User: The target is a winged helix-turn-helix domain-containing protein from Hyphomicrobiales.

Target sequence: MAKSDTLFVTDGELASRLGLTLEQLKVALPAAEKSGFPIKDPSFADRRYWPACVAWLDRRYGLRGQGAGGPYVPDGKENWKD

Starting minibinder: GIEEELEEKMKGLEPPEFLLFVFWFLLKRKKGGKISSKEELKKLFEILKDAFEKKFPDSEIKDYILKVATEYFEKFIQ

Predicted starting complex, target first:
Amino acid sequence: MAKSDTLFVTDGELASRLGLTLEQLKVALPAAEKSGFPIKDPSFADRRYWPACVAWLDRRYGLRGQGAGGPYVPDGKENWKD
Amino acid sequence: GIEEELEEKMKGLEPPEFLLFVFWFLLKRKKGGKISSKEELKKLFEILKDAFEKKFPDSEIKDYILKVATEYFEKFIQ
């Protein structure tokens, strides 16, 4: 595992980036996984690949033409000016 | 318009996915849509709740999901 693997997240980190508690996220995860949400990867300490999670969320829940690539979700330390 | 899009997206969702849908919808609207009005977000959230209520039969799990989604929304717009 490379030092710069900040792109692989635990479910706790996933919940934090999404603004949810882990308990809240766990309500939805089984259904999302059945529909193809990126699964944990044992080769990466049972973490999920965050860019794949973003892409999946955009495909499944995105509205109105999203453009190529879609917007990035912040890495969790950006200022929100809105 | 947006009501029709929301209803269409709801066709493919399981009830627990409503939480992820709400939060992703709000996050995309804030970052990508440059929505500046809390009033507009409140209106859109009501439409989303109405679509969810219409699609799924009443149950305790539905009530729980609505409660969590509403609490999330209220924190989001603070």

Reply: All structures and outcomes here are computed predictions of the interface, with no experiment behind them.

User: What does E5Q/V68L do to the binder?

Reply: Predicted binding is essentially unchanged, so the starting design remains the running best. In binder helix 1, Gln5 keeps glutamate's hydrogen bond to the target's Arg64 backbone but no longer nestles against Leu63 and Arg64. In helix 4, the longer Leu68 reaches target Val27 as well as Gln24, and its backbone bonds to Gln24. Binder Tyr64 loses Val27, however, so gains and losses may cancel.

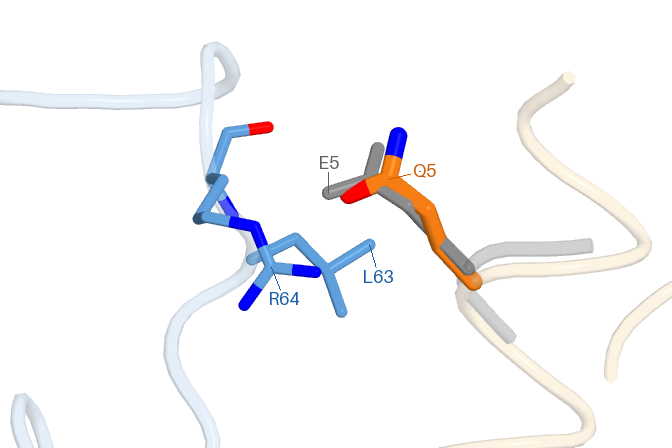
E5Q is shown with the old side chain in gray, the new one in orange, and target Leu63 and Arg64 in blue. Here and below, any dashes link polar atoms that lie close in one sampled model; some don't hold up in repeat predictions, and the text doesn't count them.

User: How does E5Q/F23M/L27K fare?

Reply: It ranks higher and becomes the running best. In binder helix 2, Leu27 has no lasting partner, whereas Lys27 lies against target Leu18 and forms a salt bridge with Glu78. Met23 preserves phenylalanine's contact with target Leu18, and Gln5 still bonds to the Arg64 backbone. Lysine's hydrocarbon stem and charged tip plausibly suit this spot, though no substitution is tested alone.

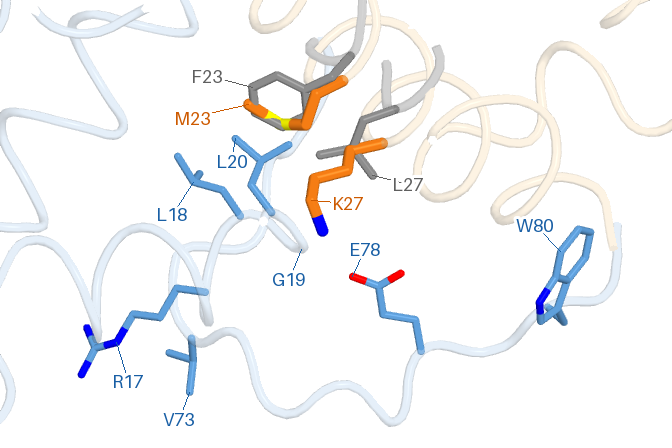
L27K and F23M appear with target Leu18, Leu20, Glu78 and Trp80.

User: What about G12S/V68L on top of that?

Reply: Predicted binding is improved, and both substitutions carry forward into the running best. At the end of binder helix 1, Ser12 makes the same backbone hydrogen bond to target Arg60 as glycine. Leu68 again adds contact with target Val27 and a backbone bond to Gln24, and this time binder Tyr64 keeps Val27. Fuller packing or a steadier helix could be responsible, but the credit cannot be divided.

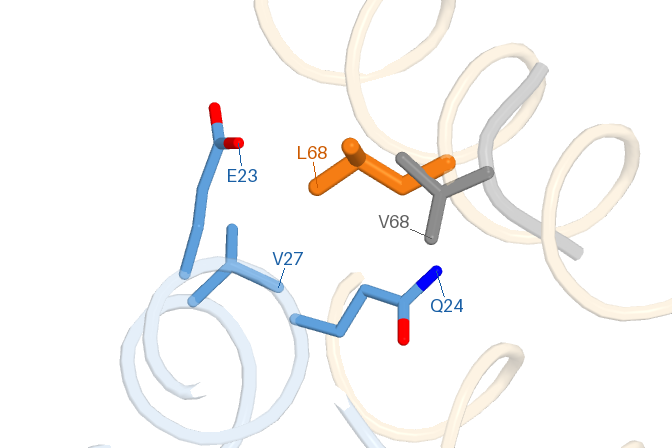
V68L is drawn beside target Glu23, Gln24 and Val27.

User: And W24Y/E53L?

Reply: This candidate scores about level with the running best and is not kept. Binder Trp24, in helix 2, touches target Val54, Leu57, Asp58 and Tyr61 and hydrogen-bonds to Asp58. Tyrosine gives up Val54 but reaches Gly62 and Trp80 and keeps the bond, suggesting that either polar aromatic serves. Binder position 53, in helix 3, makes no regular target contact with either residue.

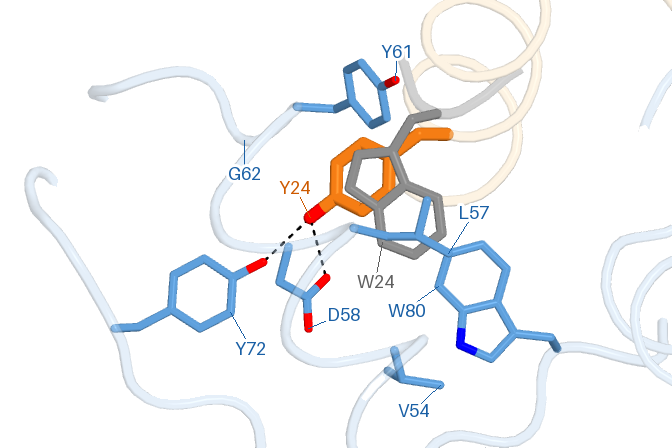
W24Y sits among target Val54, Leu57, Asp58, Tyr61 and Trp80.

User: What happens with Q5E/M23V?

Reply: The predicted effect is negative. Binder Gln5 rests on target Leu63 and bonds to the Arg64 backbone, while Glu5 only grazes them. Val23 retains methionine's contacts with target Leu18 and Leu20, but binder Lys27 loses its bond to the Leu18 backbone, and Leu68 its bond to target Gln24. Valine's branching may suit the helix poorly, although either substitution could be at fault.

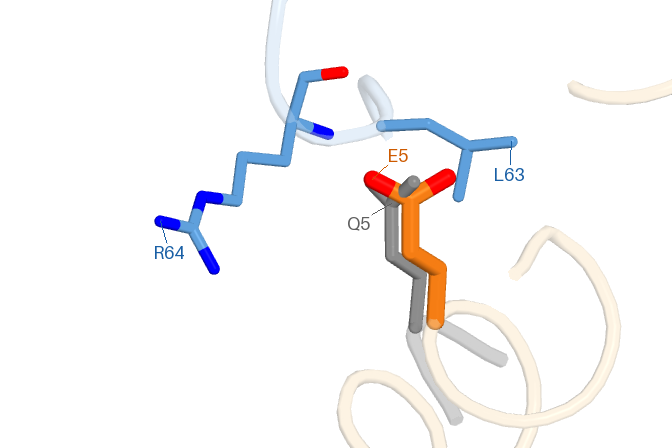
Q5E is shown near target Leu63 and Arg64, with the old binder laid onto the new pose.

User: How does L13M/W24Y/I65V compare?

Reply: It ranks about the same, and the running best stands. Met13, in the loop after binder helix 1, leans on target Tyr61 just as leucine does. Tyr24 again keeps the bond to target Asp58 while trading Val54 for Gly62 and Trp80. In helix 4, Ile65 only brushes target Val27, so shortening it probably sacrifices little.

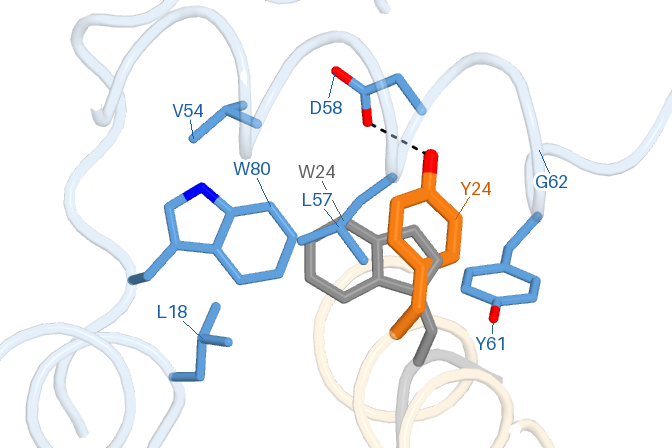
W24Y is pictured with target Leu57, Asp58, Tyr61, Gly62 and Trp80.

User: What is the effect of L20V/K27R?

Reply: It scores far below the running best. Binder Leu20, in helix 2, spans target Ala28 and Tyr61, but the shorter valine reaches only Tyr61, and neighbouring Phe21 loses target Leu63. Arg27 keeps lysine's interactions with target Leu18 and adds a bond to the Arg17 backbone. Poorer central packing therefore looks the likelier cause, though arginine cannot be cleared.

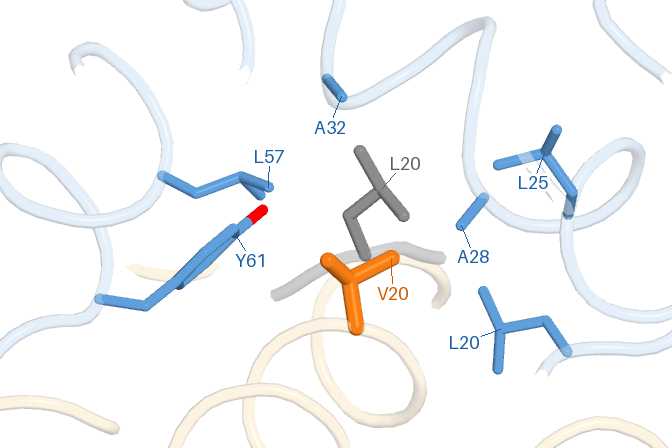
L20V is shown with target Leu25, Ala28, Leu57 and Tyr61.

User: And W24Y/F25V?

Reply: The predicted effect is roughly neutral, so neither is adopted. Tyr24 repeats its earlier contacts. Beside it, binder Phe25 lies against target Leu63 and Gln66, while Val25 has no consistent partner. Binder Met23 and Lys27 now touch target Trp80, which may compensate, or the phenyl ring may simply contribute little.

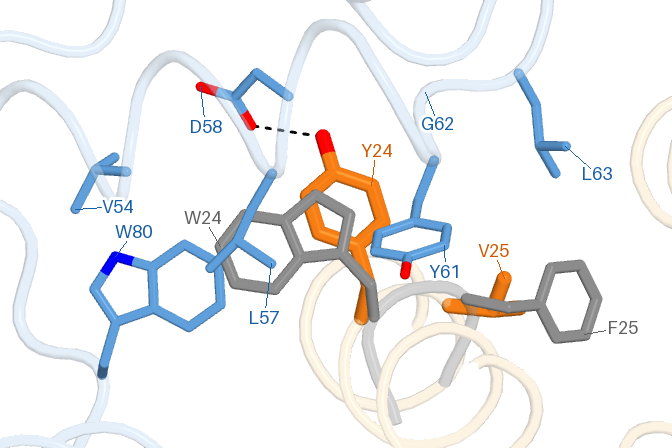
W24Y and F25V appear near target Asp58, Tyr61, Leu63 and Trp80.

User: What does L20R/Y72F give?

Reply: Predicted binding is greatly reduced. No reliable arrangement of the complex emerges, so the new contacts are unknown. In the running best, binder Leu20 sits against target Ala28 and Tyr61, and binder Tyr72, in helix 4, touches target Leu20. Putting a long, charged arginine into a nonpolar site seems more disruptive than removing a hydroxyl, but that is an inference.

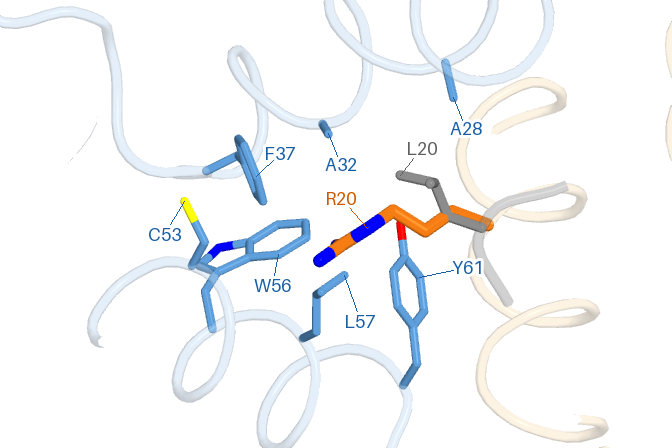
L20R is laid onto the earlier design's pose, among target Ala28, Ala32, Trp56, Leu57 and Tyr61.

User: How about L19T/W24N/F25N?

Reply: This candidate ranks far lower and cannot be placed on the target with confidence. In the running best, binder Leu19 meets target Gln24, Trp24 covers the helix around Leu57, and Phe25 meets Leu63 and Gln66. Small polar replacements probably strip too much hydrophobic surface from helix 2 and may destabilize it too.

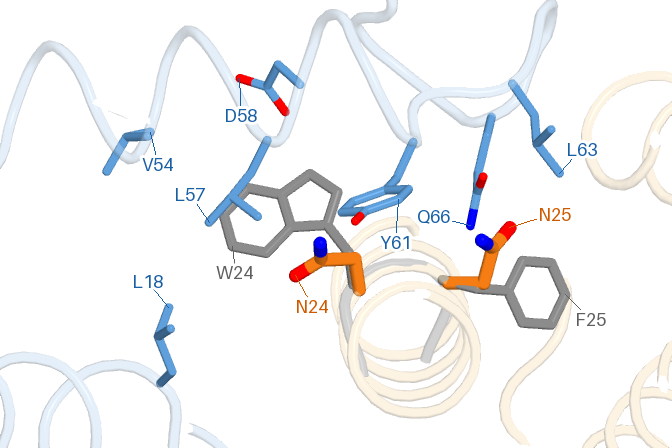
W24N and F25N are overlaid on the earlier design's pose, near target Val54, Leu57, Asp58, Tyr61 and Leu63.

User: What comes of L13W/E14Y/P16Y?

Reply: It is far inferior by the score, and its position on the target is uncertain. In the binder's loop, Leu13 normally touches target Tyr61 and Glu14 forms a salt bridge with Lys34, while Pro16 starts helix 2 against target Ala31. Bulky aromatics remove that charge pairing and may crowd the turn, though their separate effects are unknown.

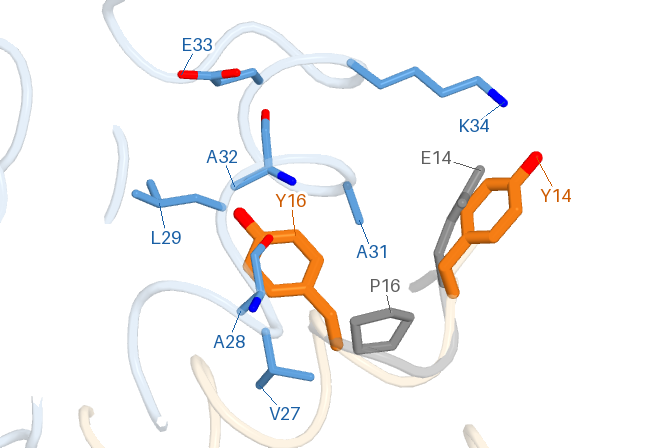
P16Y and E14Y are laid onto the earlier design's pose, beside target Val27, Ala31 and Lys34.

User: And P16K/E17D?

Reply: Predicted binding is about unchanged, leaving the running best in place. Lys16 takes over proline's contact with target Ala31. Asp17, though shorter than glutamate, keeps the salt bridge to target Arg60 and the hydrogen bond to Tyr61. The binder shifts, with Ser12 losing its bond to target Arg60 and Met23 gaining Leu57, among other exchanges that apparently balance.

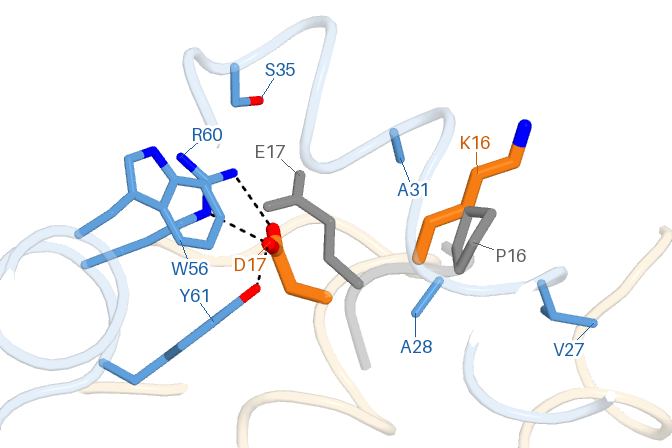
E17D and P16K are drawn with target Ala31, Arg60 and Tyr61.

User: Where does M23I/F25Y land?

Reply: It scores far below the running best. Unlike methionine, binder Ile23 touches target Leu20 without reaching Leu18. Tyr25 keeps target Leu63 but loses both the packing and the backbone bond with Gln66. Binder Lys27 and Leu68 also lose their hydrogen bonds, as in the Val23 candidate. That parallel hints that branching near the backbone is unwelcome at position 23, although the tyrosine may contribute.

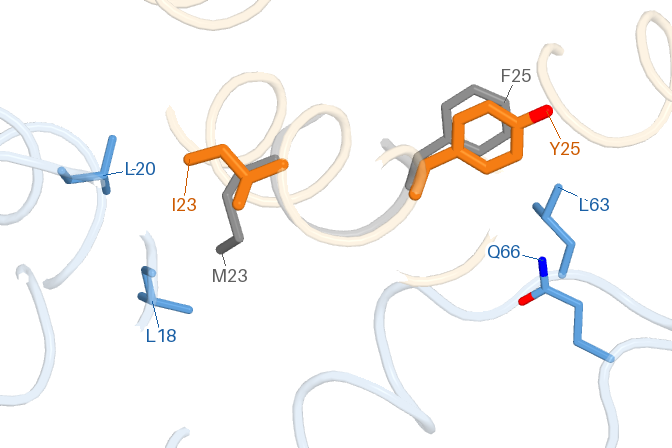
M23I and F25Y are shown with target Leu18, Leu20, Leu63 and Gln66.

User: What about S12Y/P16V?

Reply: Predicted binding is reduced. Binder Tyr12 merely skims target Arg60, without the backbone bond that Ser12 makes. Val16 contacts target Val27 and Ala28 in place of Ala31. Farther away, binder Tyr64 loses target Val27, and Lys27 and Leu68 lose their hydrogen bonds, so changes around the turn may alter how the whole binder sits.

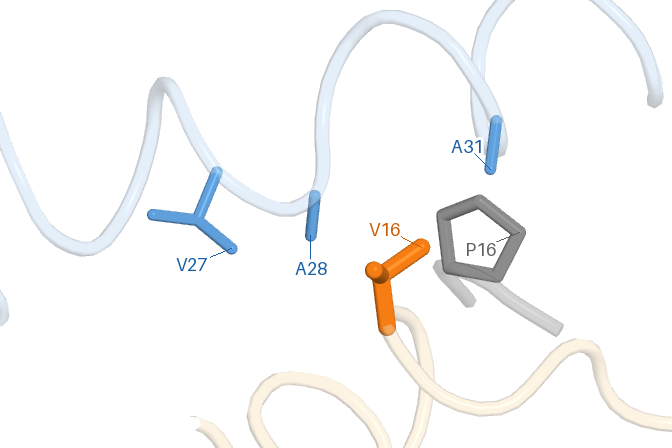
P16V appears next to target Val27, Ala28 and Ala31.

User: How does F25V/K30R/K42R do?

Reply: It ranks about even with the running best and is not carried forward. Binder Val25 still touches target Leu63 but gives up Gln66, again suggesting that the ring is dispensable. Positions 30 and 42, in binder helices 2 and 3, keep their positive charge and have no persistent target contact before or after.

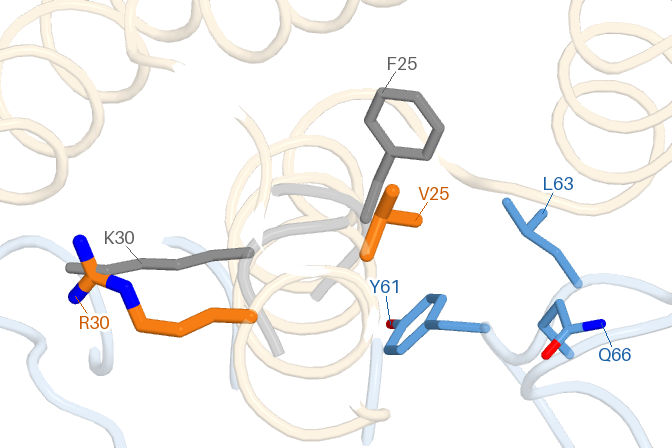
F25V and K30R are pictured with target Tyr61, Leu63 and Gln66.

User: And K9E/L68Y?

Reply: The predicted effect is strongly negative. Lys9, in binder helix 1, hydrogen-bonds to the backbone of target Arg60 and Gly62. Glutamate cannot donate to backbone carbonyls and keeps only the Leu63 contact, while binder Gln5 loses its bond to target Arg64. Tyr68 retains leucine's contacts with target Gln24 and Val27, though binder Tyr64 loses Val27. The charge reversal is the more evident suspect, but tyrosine's bulk may also matter.

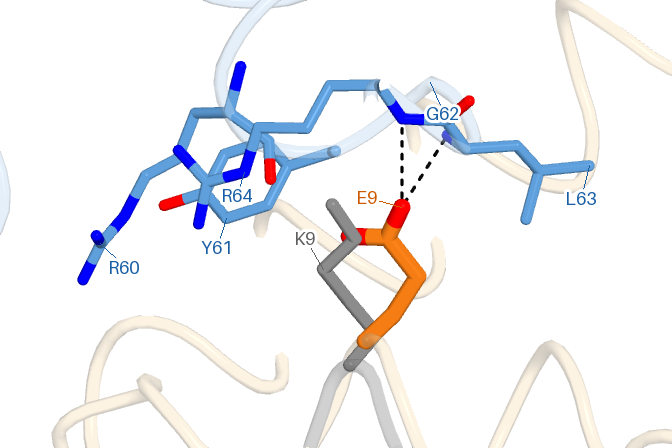
K9E is shown near target Arg60, Gly62 and Leu63, with the old binder laid onto the new pose.

User: Which design is best overall?

Reply: The one carrying E5Q/G12S/F23M/L27K/V68L, accumulated from the second and third candidates. It ranks far higher than the start, and its interface is predicted with confidence.

Final sequence: GIEEQLEEKMKSLEPPEFLLFVMWFLKKRKKGGKISSKEELKKLFEILKDAFEKKFPDSEIKDYILKLATEYFEKFIQ

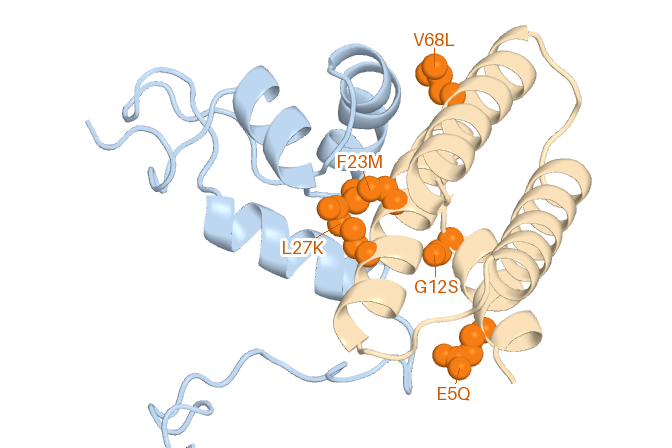
The final complex shows the target in pale blue and the binder in pale orange, with side chains that differ from the start as orange spheres.

User: What does this target want from a binder?

Reply: The predictions favor a hydrophobic centre on binder helix 2. Leu20 fits against target Ala28 and Tyr61, Phe21 against Tyr61 and Leu63, and a flexible Met23 against target Leu18 and Leu20. Position 24 suits an aromatic able to hydrogen-bond to target Asp58, either tryptophan or tyrosine.

Around that centre, they favor polar anchors on the binder: Gln5 and Lys9 for the target backbone from Arg60 to Arg64, an acid at 17 for Arg60 and Tyr61, Glu14 for Lys34, Lys27 for the Leu18 backbone, and Lys28 for Asp58. From helix 4, Tyr64 and Leu68 cover target Val27. Binder position 25 tolerates valine, and position 16 tolerates lysine.

The predictions disfavor candidates with a shortened or charged residue at binder position 20, valine or isoleucine at 23, an acid at 9, small polar residues across 19, 24 and 25, or large aromatics around the turn from 12 to 16. Each of these comes from combined substitutions, so the share due to any one position remains an inference.